Reshaping a nanobody against ParE

The target is the plasmid stabilization system protein ParE from Gracilimonas: MDDHNFSVRLTEESKENYQQIKTYLISEFGVQVFNFFSEKFLGSLSLISVNPHLFPVFDKAKNIHKAVIRKEVSIFYEINEKENEVIILSIFDNRKDTPDF

The starting nanobody, numbered sequentially along its chain, is: QVQLVESGGGLVQAGGSLRLSCAASGRTSSGKVMGWFRQAPGKEREFVAAISWKDGSTYYADSVKGRFTISRDNAKNTVYLQMNSLKPEDTAVYYCAASIITEALYSDPFAYAYWGQGTQVTVSS

Co-folded model of the target and the binder:
């Protein structure tokens, strides 16, 4: 089976978002809770890598898509079809306002 | 599905060298980064080195930079860690790990989905 996967890149903002979630979850709930989050996060990135159009368009004008991890966290990304790349723009806690792009 | 098998660990005197191997099986051509991590008793698992499968870019923890070299053999689906000028503080179980998703988080063990069983490296004074 020959899968054609998109490369996944994180912006500096989304890397910072990830680190903030990691710090928060570990400090408040412990490493096991973060490990569960990380497993789901990696699983979501894997799905996006294989089929970037799997998740719905959030902002058509800006070509931004939204994937949701277990209701708590959203991954906002854009697809660069020309370069076969997915760009993770933001990782956002759904209990807060939608991020401003 | 990726399976990783480490080899090459052992006992060595300080100042000596060892070469670790990590044989990967499965769909490694779609992987993004292969990494080495280590864990000493009572300590957290720490990043040692990583190599990008795509372009061969390498990354090292400051504590091993200049002494360890990560390399790959794409034909054998194998990654190597050449460890020179070994010190007692290098004593640990060394783990090979793979991420098939992204290389952006190469130093974070939580970003690796696949892990080997580990190989013991012991550096005596």
């Amino acid at each position: 089976m020959d899968d054609h996967n998109f490369s996944v890149r994180l912006t500096e903002e989304s890397k910072e978002n990830y680190q903030q979630i990691k710090t928060y979850l570990i400090s408040e709930f412990g490493v096991q809770v973060f490990n569960f989050f990380s497993e789901k996060f990696l699983g979501s990135l894997s799905l996006i890598s294989v089929n970037p159009h799997l998740f719905p368009v959030f902002d058509k004008a800006k070509n931004i898509h939204k994937a949701v991890i277990r209701k708590e966290v959203s991954i906002f990304y854009e697809i660069n079809e020309k370069e076969n790349e997915v760009i993770i723009l933001s990782i956002f806690d759904n209990r807060k306002d939608t991020p401003d792009f | 599905q990726v399976q990783l098998v480490e080899s090459g660990g052992g006992l060595v005197q300080a100042g000596g060298s060892l070469r670790l191997s990590c044989a990967a099986s499965g769909r490694t051509s779609s992987g993004k980064v292969m990494g080495w991590f280590r864990q000493a008793p009572g300590k957290e698992r720490e990043f040692v080195a990583a190599i990008s499968w795509k372009d061969g870019s390498t990354y090292y923890a400051d504590s091993v930079k200049g002494r360890f070299t990560i390399s790959r053999d794409n034909a054998k689906n194998t990654v190597y860690l050449q460890m020179n000028s070994l010190k007692p503080e290098d004593t640990a179980v060394y783990y090979c790990a793979a991420s098939i998703i992204t290389e952006a988080l190469y130093s974070d063990p939580f970003a690796y989905a696949y892990w080997g069983q580990g190989t013991q490296v012991t550096v005596s004074s």

Every structure and outcome here comes from computer prediction, and none has been confirmed by experiment.

We begin with S30I+A104P+F110H, which ranks lower than the starting design. In the binder's CDR3, F110 lies against target K22, V31, F34 and N35. The smaller, more polar histidine keeps F34, touches S38 and hydrogen bonds to N35, but leaves K22 and V31. Proline gives up alanine's contact with target L10, and position 30 in CDR1 has no stable contact either way. The pose shifts, and we cannot separate the three effects. The starting design remains our template, the best so far, on which each new design is built.

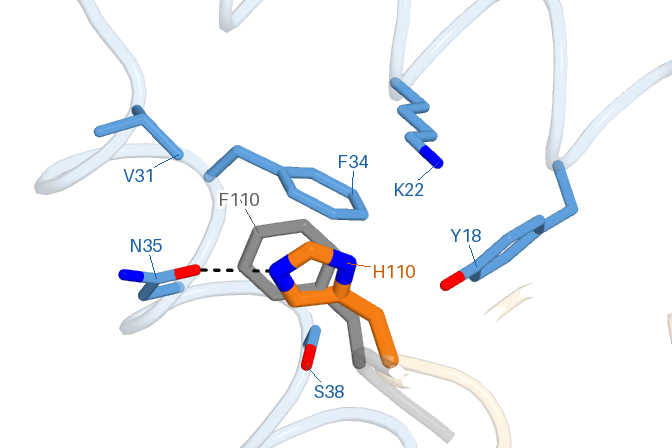
F110H beside target K22, V31, F34 and N35, with the old side chain gray, the new one orange and target residues blue. Here and below, any dashes link polar atoms that lie close in one sampled model; a bond that most other predictions lack is treated as absent in the text.

With A111Q, the modelled interface deteriorates. This CDR3 alanine only grazes target S38 and L42, whereas glutamine reaches Y18. The binder also moves, gaining some contacts while its I101 loses target S46 and its A104 loses target L10. That rearrangement may cost more than glutamine adds.

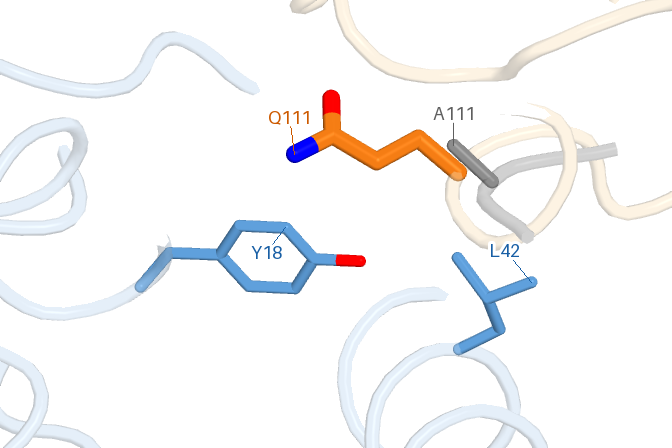
A111Q with target Y18 and L42.

K32R+E103N+A104P is predicted to bind better. In CDR1, lysine merely brushes target S7, while arginine rests on it and hydrogen bonds to the N5 backbone. In CDR3, glutamate has no lasting partner, but asparagine lies against target R9, hydrogen bonds to the L10 backbone and uses its own backbone to bond with K15. Proline again loses target L10, and the pose shifts. The new bonds along the target's strand plausibly explain the gain, though no mutation is isolated. All three enter the template.

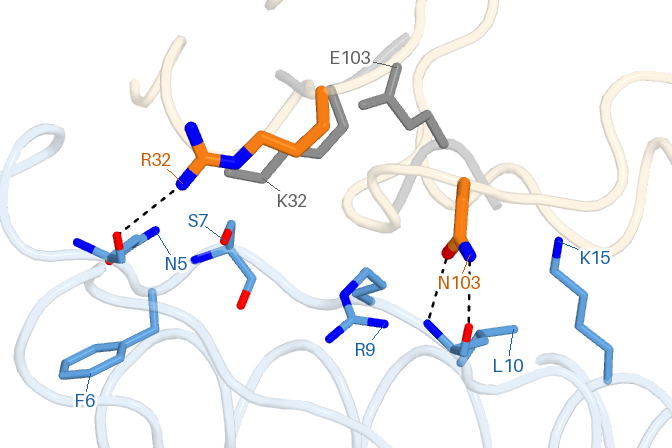
K32R and E103N with target N5, S7, R9, L10 and K15.

Next is D108Q, and it ranks far lower. The CDR3 aspartate forms a salt bridge with K22 on a target helix. Glutamine still hydrogen bonds to that lysine but carries no charge, and CDR1's bonds to target N5 disappear too. The charge pair seems to help seat the whole binder.

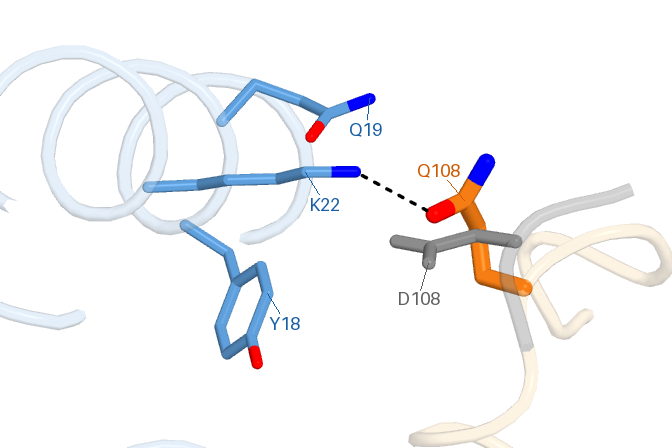
D108Q with target Y18, Q19 and K22.

T102F is predicted to bind much worse. The binder's T102 hydrogen bonds to the backbone of target V8, both through its own backbone and through its side chain. With phenylalanine, no reliable pose emerges. A bulky ring without a hydroxyl probably cannot sit so close to the strand.

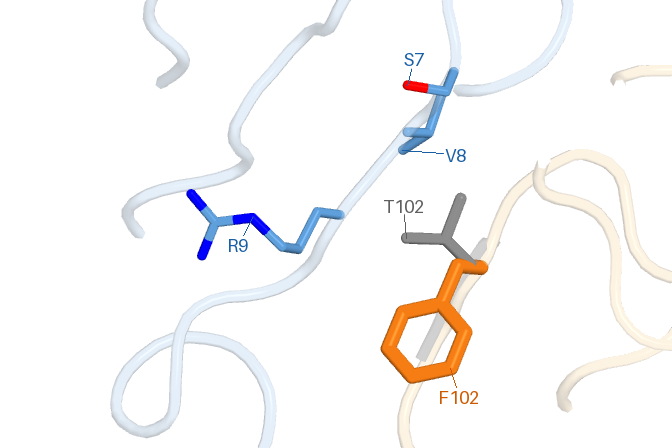
T102F laid onto the template's pose, with target S7, V8 and R9.

R27S leaves the ranking about the same. The CDR1 arginine hydrogen bonds to target N5, while serine only skims D3 and N5. That bond to a target loop appears dispensable, and the template is unchanged.

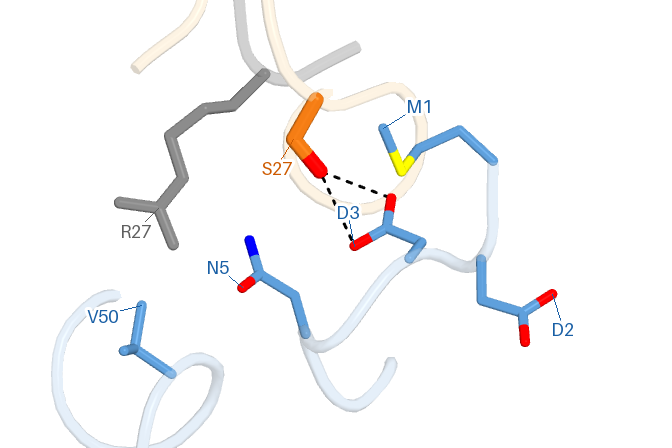
R27S with target D2, D3 and N5.

For F110M, predicted binding is worse. The template's phenylalanine covers target V31, F34, N35 and S38, while methionine retains only F34 and S38. Both are hydrophobic, so this helical surface seems to prefer a broad ring to a flexible chain.

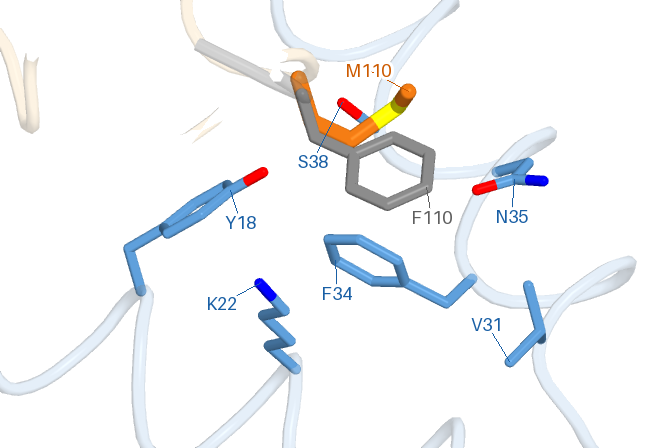
F110M with target V31, F34, N35 and S38.

Under R32Q+L105V+D108G, the modelled interface deteriorates sharply. Position 32 lets go of target N5 and S7, the shorter valine in CDR3 no longer reaches target Q19, and glycine removes the salt bridge to target K22. Given D108Q, the missing charge could explain much of this, though the other losses may contribute.

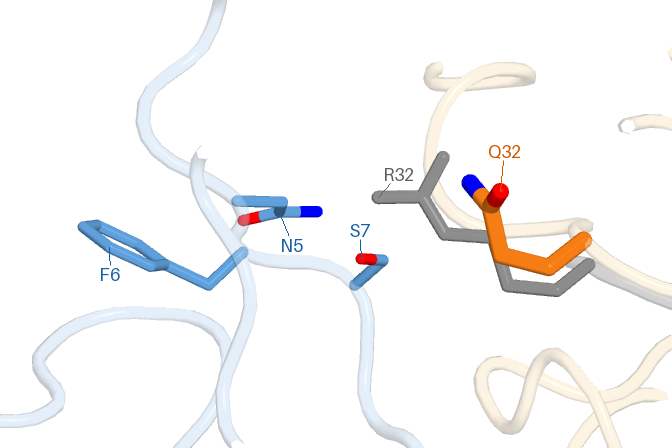
R32Q with target N5, F6 and S7.

R27H+N103S+Y114R ranks about level with the template, which we keep. Histidine drops the bond to target N5, and arginine in CDR3 loses tyrosine's faint touch on target S46. Serine replaces asparagine's contacts with a bond between its backbone and that of target L10, while binder P104 settles against target L10 and K15. Gains and losses may cancel, suggesting that another small polar residue can serve at 103.

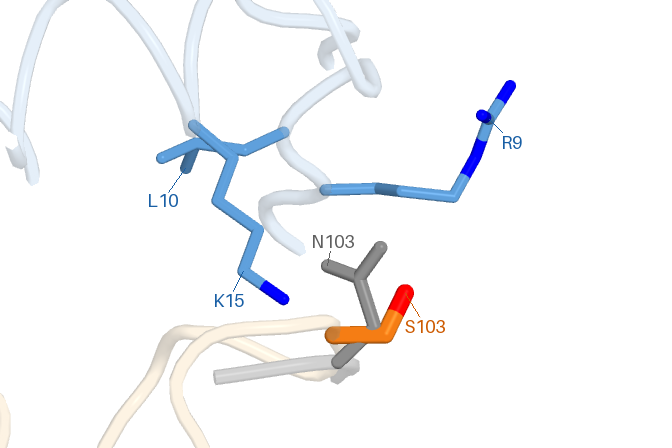
N103S with target R9, L10 and K15.

Now consider I100Y+I101V+T102Y, which ranks much lower. In the template, these CDR3 isoleucines share target L45, with I100 also on S46 and I101 on L10. The variant cannot be placed confidently. Tyrosine at 102 echoes the earlier phenylalanine and may suffice to explain this, so we learn little about the other two mutations.

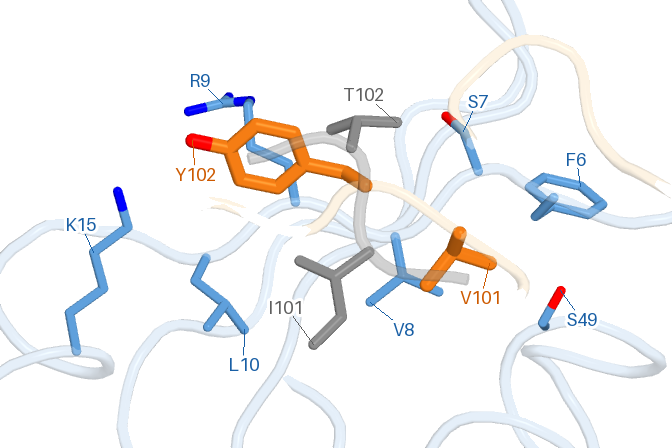
I101V and T102Y laid onto the template's pose, with target V8, R9 and L10.

S30N+N103K+Y114F is predicted to bind far worse. The template's S30 bond to target N5, the N103 contacts and the light Y114 touch on target S46 give way to an uncertain pose. Lysine at 103 would put a long, positive side chain near target R9 and K15. Repulsion is plausible, but this combination cannot establish it.

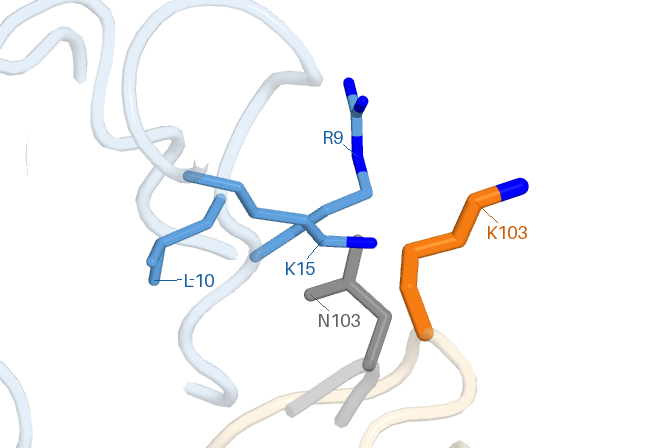
N103K with target R9, L10 and K15.

With R27H+S30I+F110I, the ranking drops a long way. Both CDR1 positions lose their hydrogen bonds to target N5, and the pose shifts. Branched isoleucine at 110 meets target Y18 instead of the patch around F34. Since position 27 has tolerated change, losing the ring at 110 is a likelier cause, perhaps together with S30I.

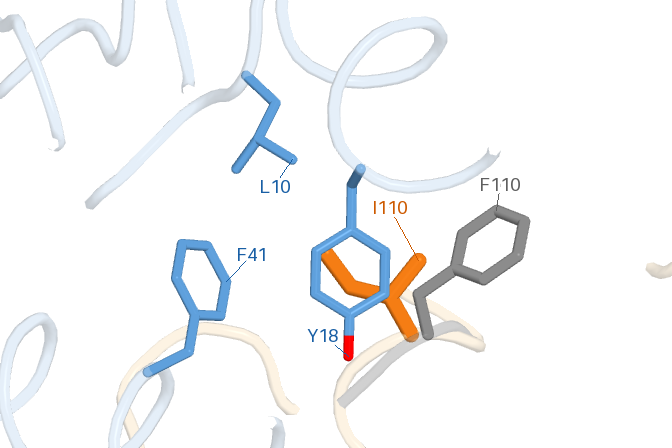
F110I with the old binder laid onto the new pose, showing target L10, Y18 and F41.

R27W+I100M+F110E makes the modelled interface deteriorate greatly. Tryptophan finds no stable partner, and CDR1's bonds to target N5 go. Methionine preserves isoleucine's contacts with target L45 and S46 and adds a backbone bond to V8. Glutamate keeps target F34 and forms a salt bridge with K22, but leaves V31, N35 and S38. A new charge pair does not rescue the design, possibly because it replaces broad packing.

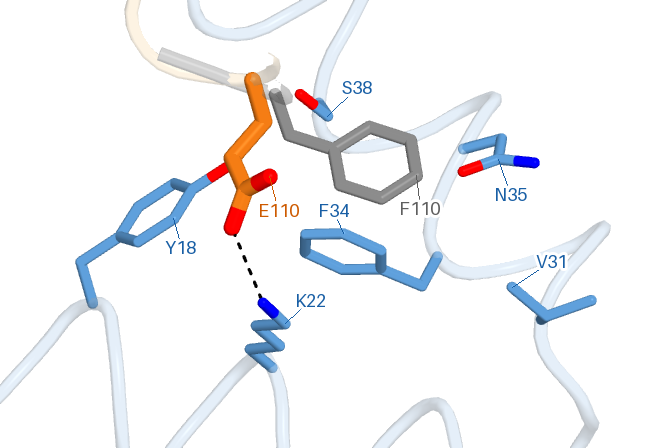
F110E with target K22, V31, F34, N35 and S38.

Y112E on its own ranks far lower. This CDR3 tyrosine makes only glancing contact with target L42, yet glutamate leaves no dependable pose. The contacts do not explain so large an effect. The ring may support the loop's shape, or a charge may be unwelcome here.

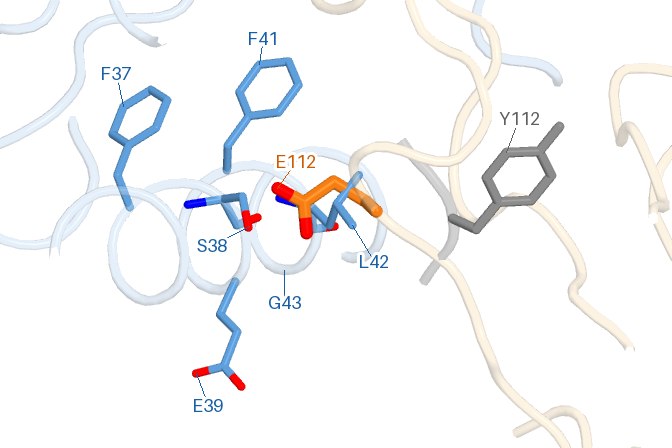
Y112E laid onto the template's pose, with target S38, E39, F41 and L42.

For R27K+T102S+L105I, predicted binding is better. Lysine trades the bond to target N5 for contact with D2. Serine keeps both kinds of hydrogen bond to target V8, as expected of a small side chain with a hydroxyl. Isoleucine touches target Q19 more lightly than leucine does. Binder S29 gains contact with target N5, but S30 and R32 lose theirs, so the contacts give no clear reason for the gain. All three mutations join the template.

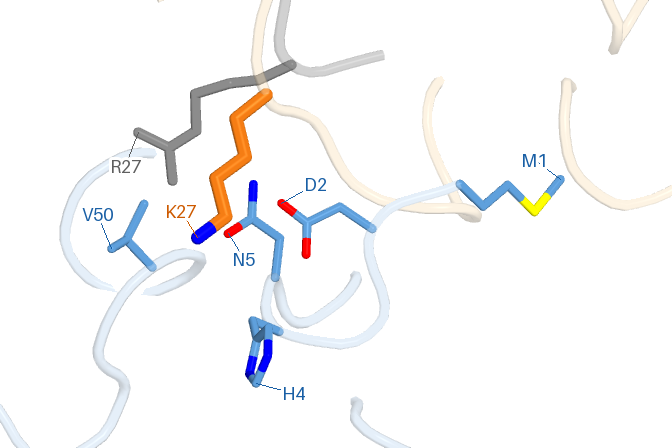
R27K with target D2, H4 and N5.

We return to A111Q, and on this template the modelled interface improves. Glutamine again exchanges a marginal contact with target L42 for packing on Y18. This time the pose holds, binder I105 also meets Y18, and binder R32 recovers target N5 and S7. The same mutation ranked lower earlier, so its value apparently depends on the surrounding residues. We carry it forward.

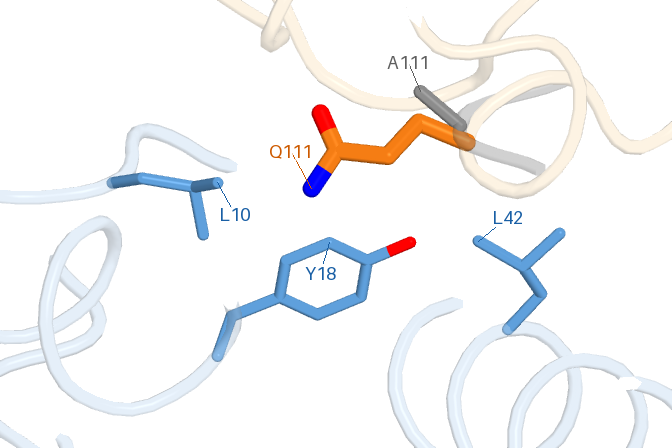
A111Q with target L10, Y18 and L42.

I101V+D108I+A113V is predicted to bind much worse. The mutations shorten the side chain on target L10 and L45, remove the aspartate that engages target Y18 and K22, and enlarge a CDR3 alanine near target L42. No trustworthy pose results. Losing aspartate fits the earlier results at 108, although either valine could add to the damage.

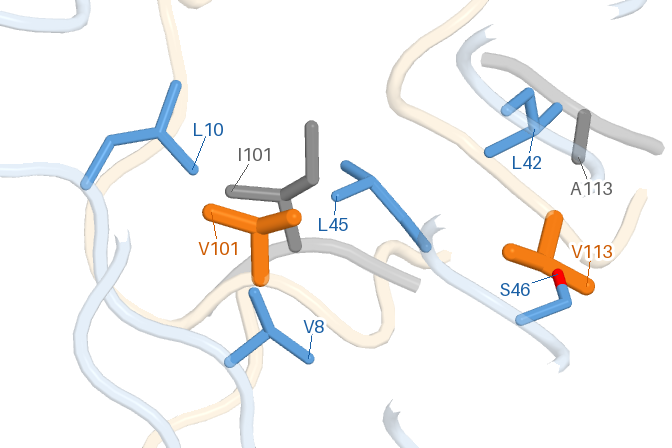
I101V and A113V laid onto the template's pose, with target L10, L42 and L45.

The best design therefore carries R27K+K32R+T102S+E103N+A104P+L105I+A111Q. It ranks far higher than the start, with a confidently modelled interface, and its sequence is: QVQLVESGGGLVQAGGSLRLSCAASGKTSSGRVMGWFRQAPGKEREFVAAISWKDGSTYYADSVKGRFTISRDNAKNTVYLQMNSLKPEDTAVYYCAASIISNPIYSDPFQYAYWGQGTQVTVSS

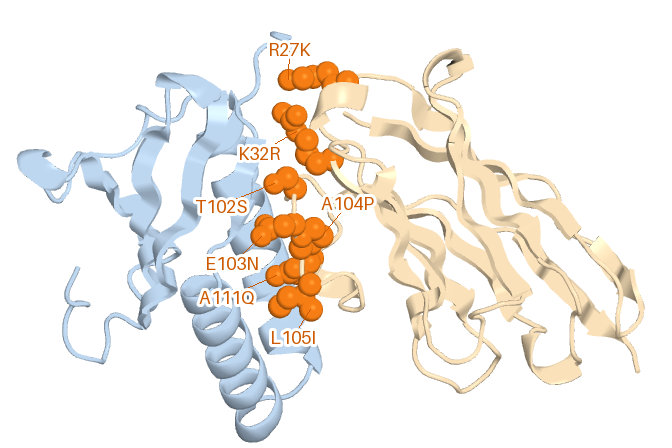
The final complex, with the target pale blue, the binder pale orange and side chains that differ from the start as orange spheres.

So what does ParE want? The predictions favor a CDR3 that follows the target's strand and covers the neighboring helices. Along the strand, they favor a small hydroxyl side chain at binder 102 for target V8 and a small polar one at 103 for target L10, with binder R32 reaching target N5 and S7. Hydrophobic side chains at 100 and 101, isoleucines in the best design, cover target L45 and L10. On the helices, the favored residues are aspartate at 108 for target K22, phenylalanine at 110 for the patch around target F34, and, in this setting, I105 and Q111 against target Y18. Binder position 27 looks forgiving. The predictions argue against aromatic bulk at 102, losing the charge at 108, giving up phenylalanine at 110, and replacing the tyrosine at 112 with an acid, however little that ring appears to touch.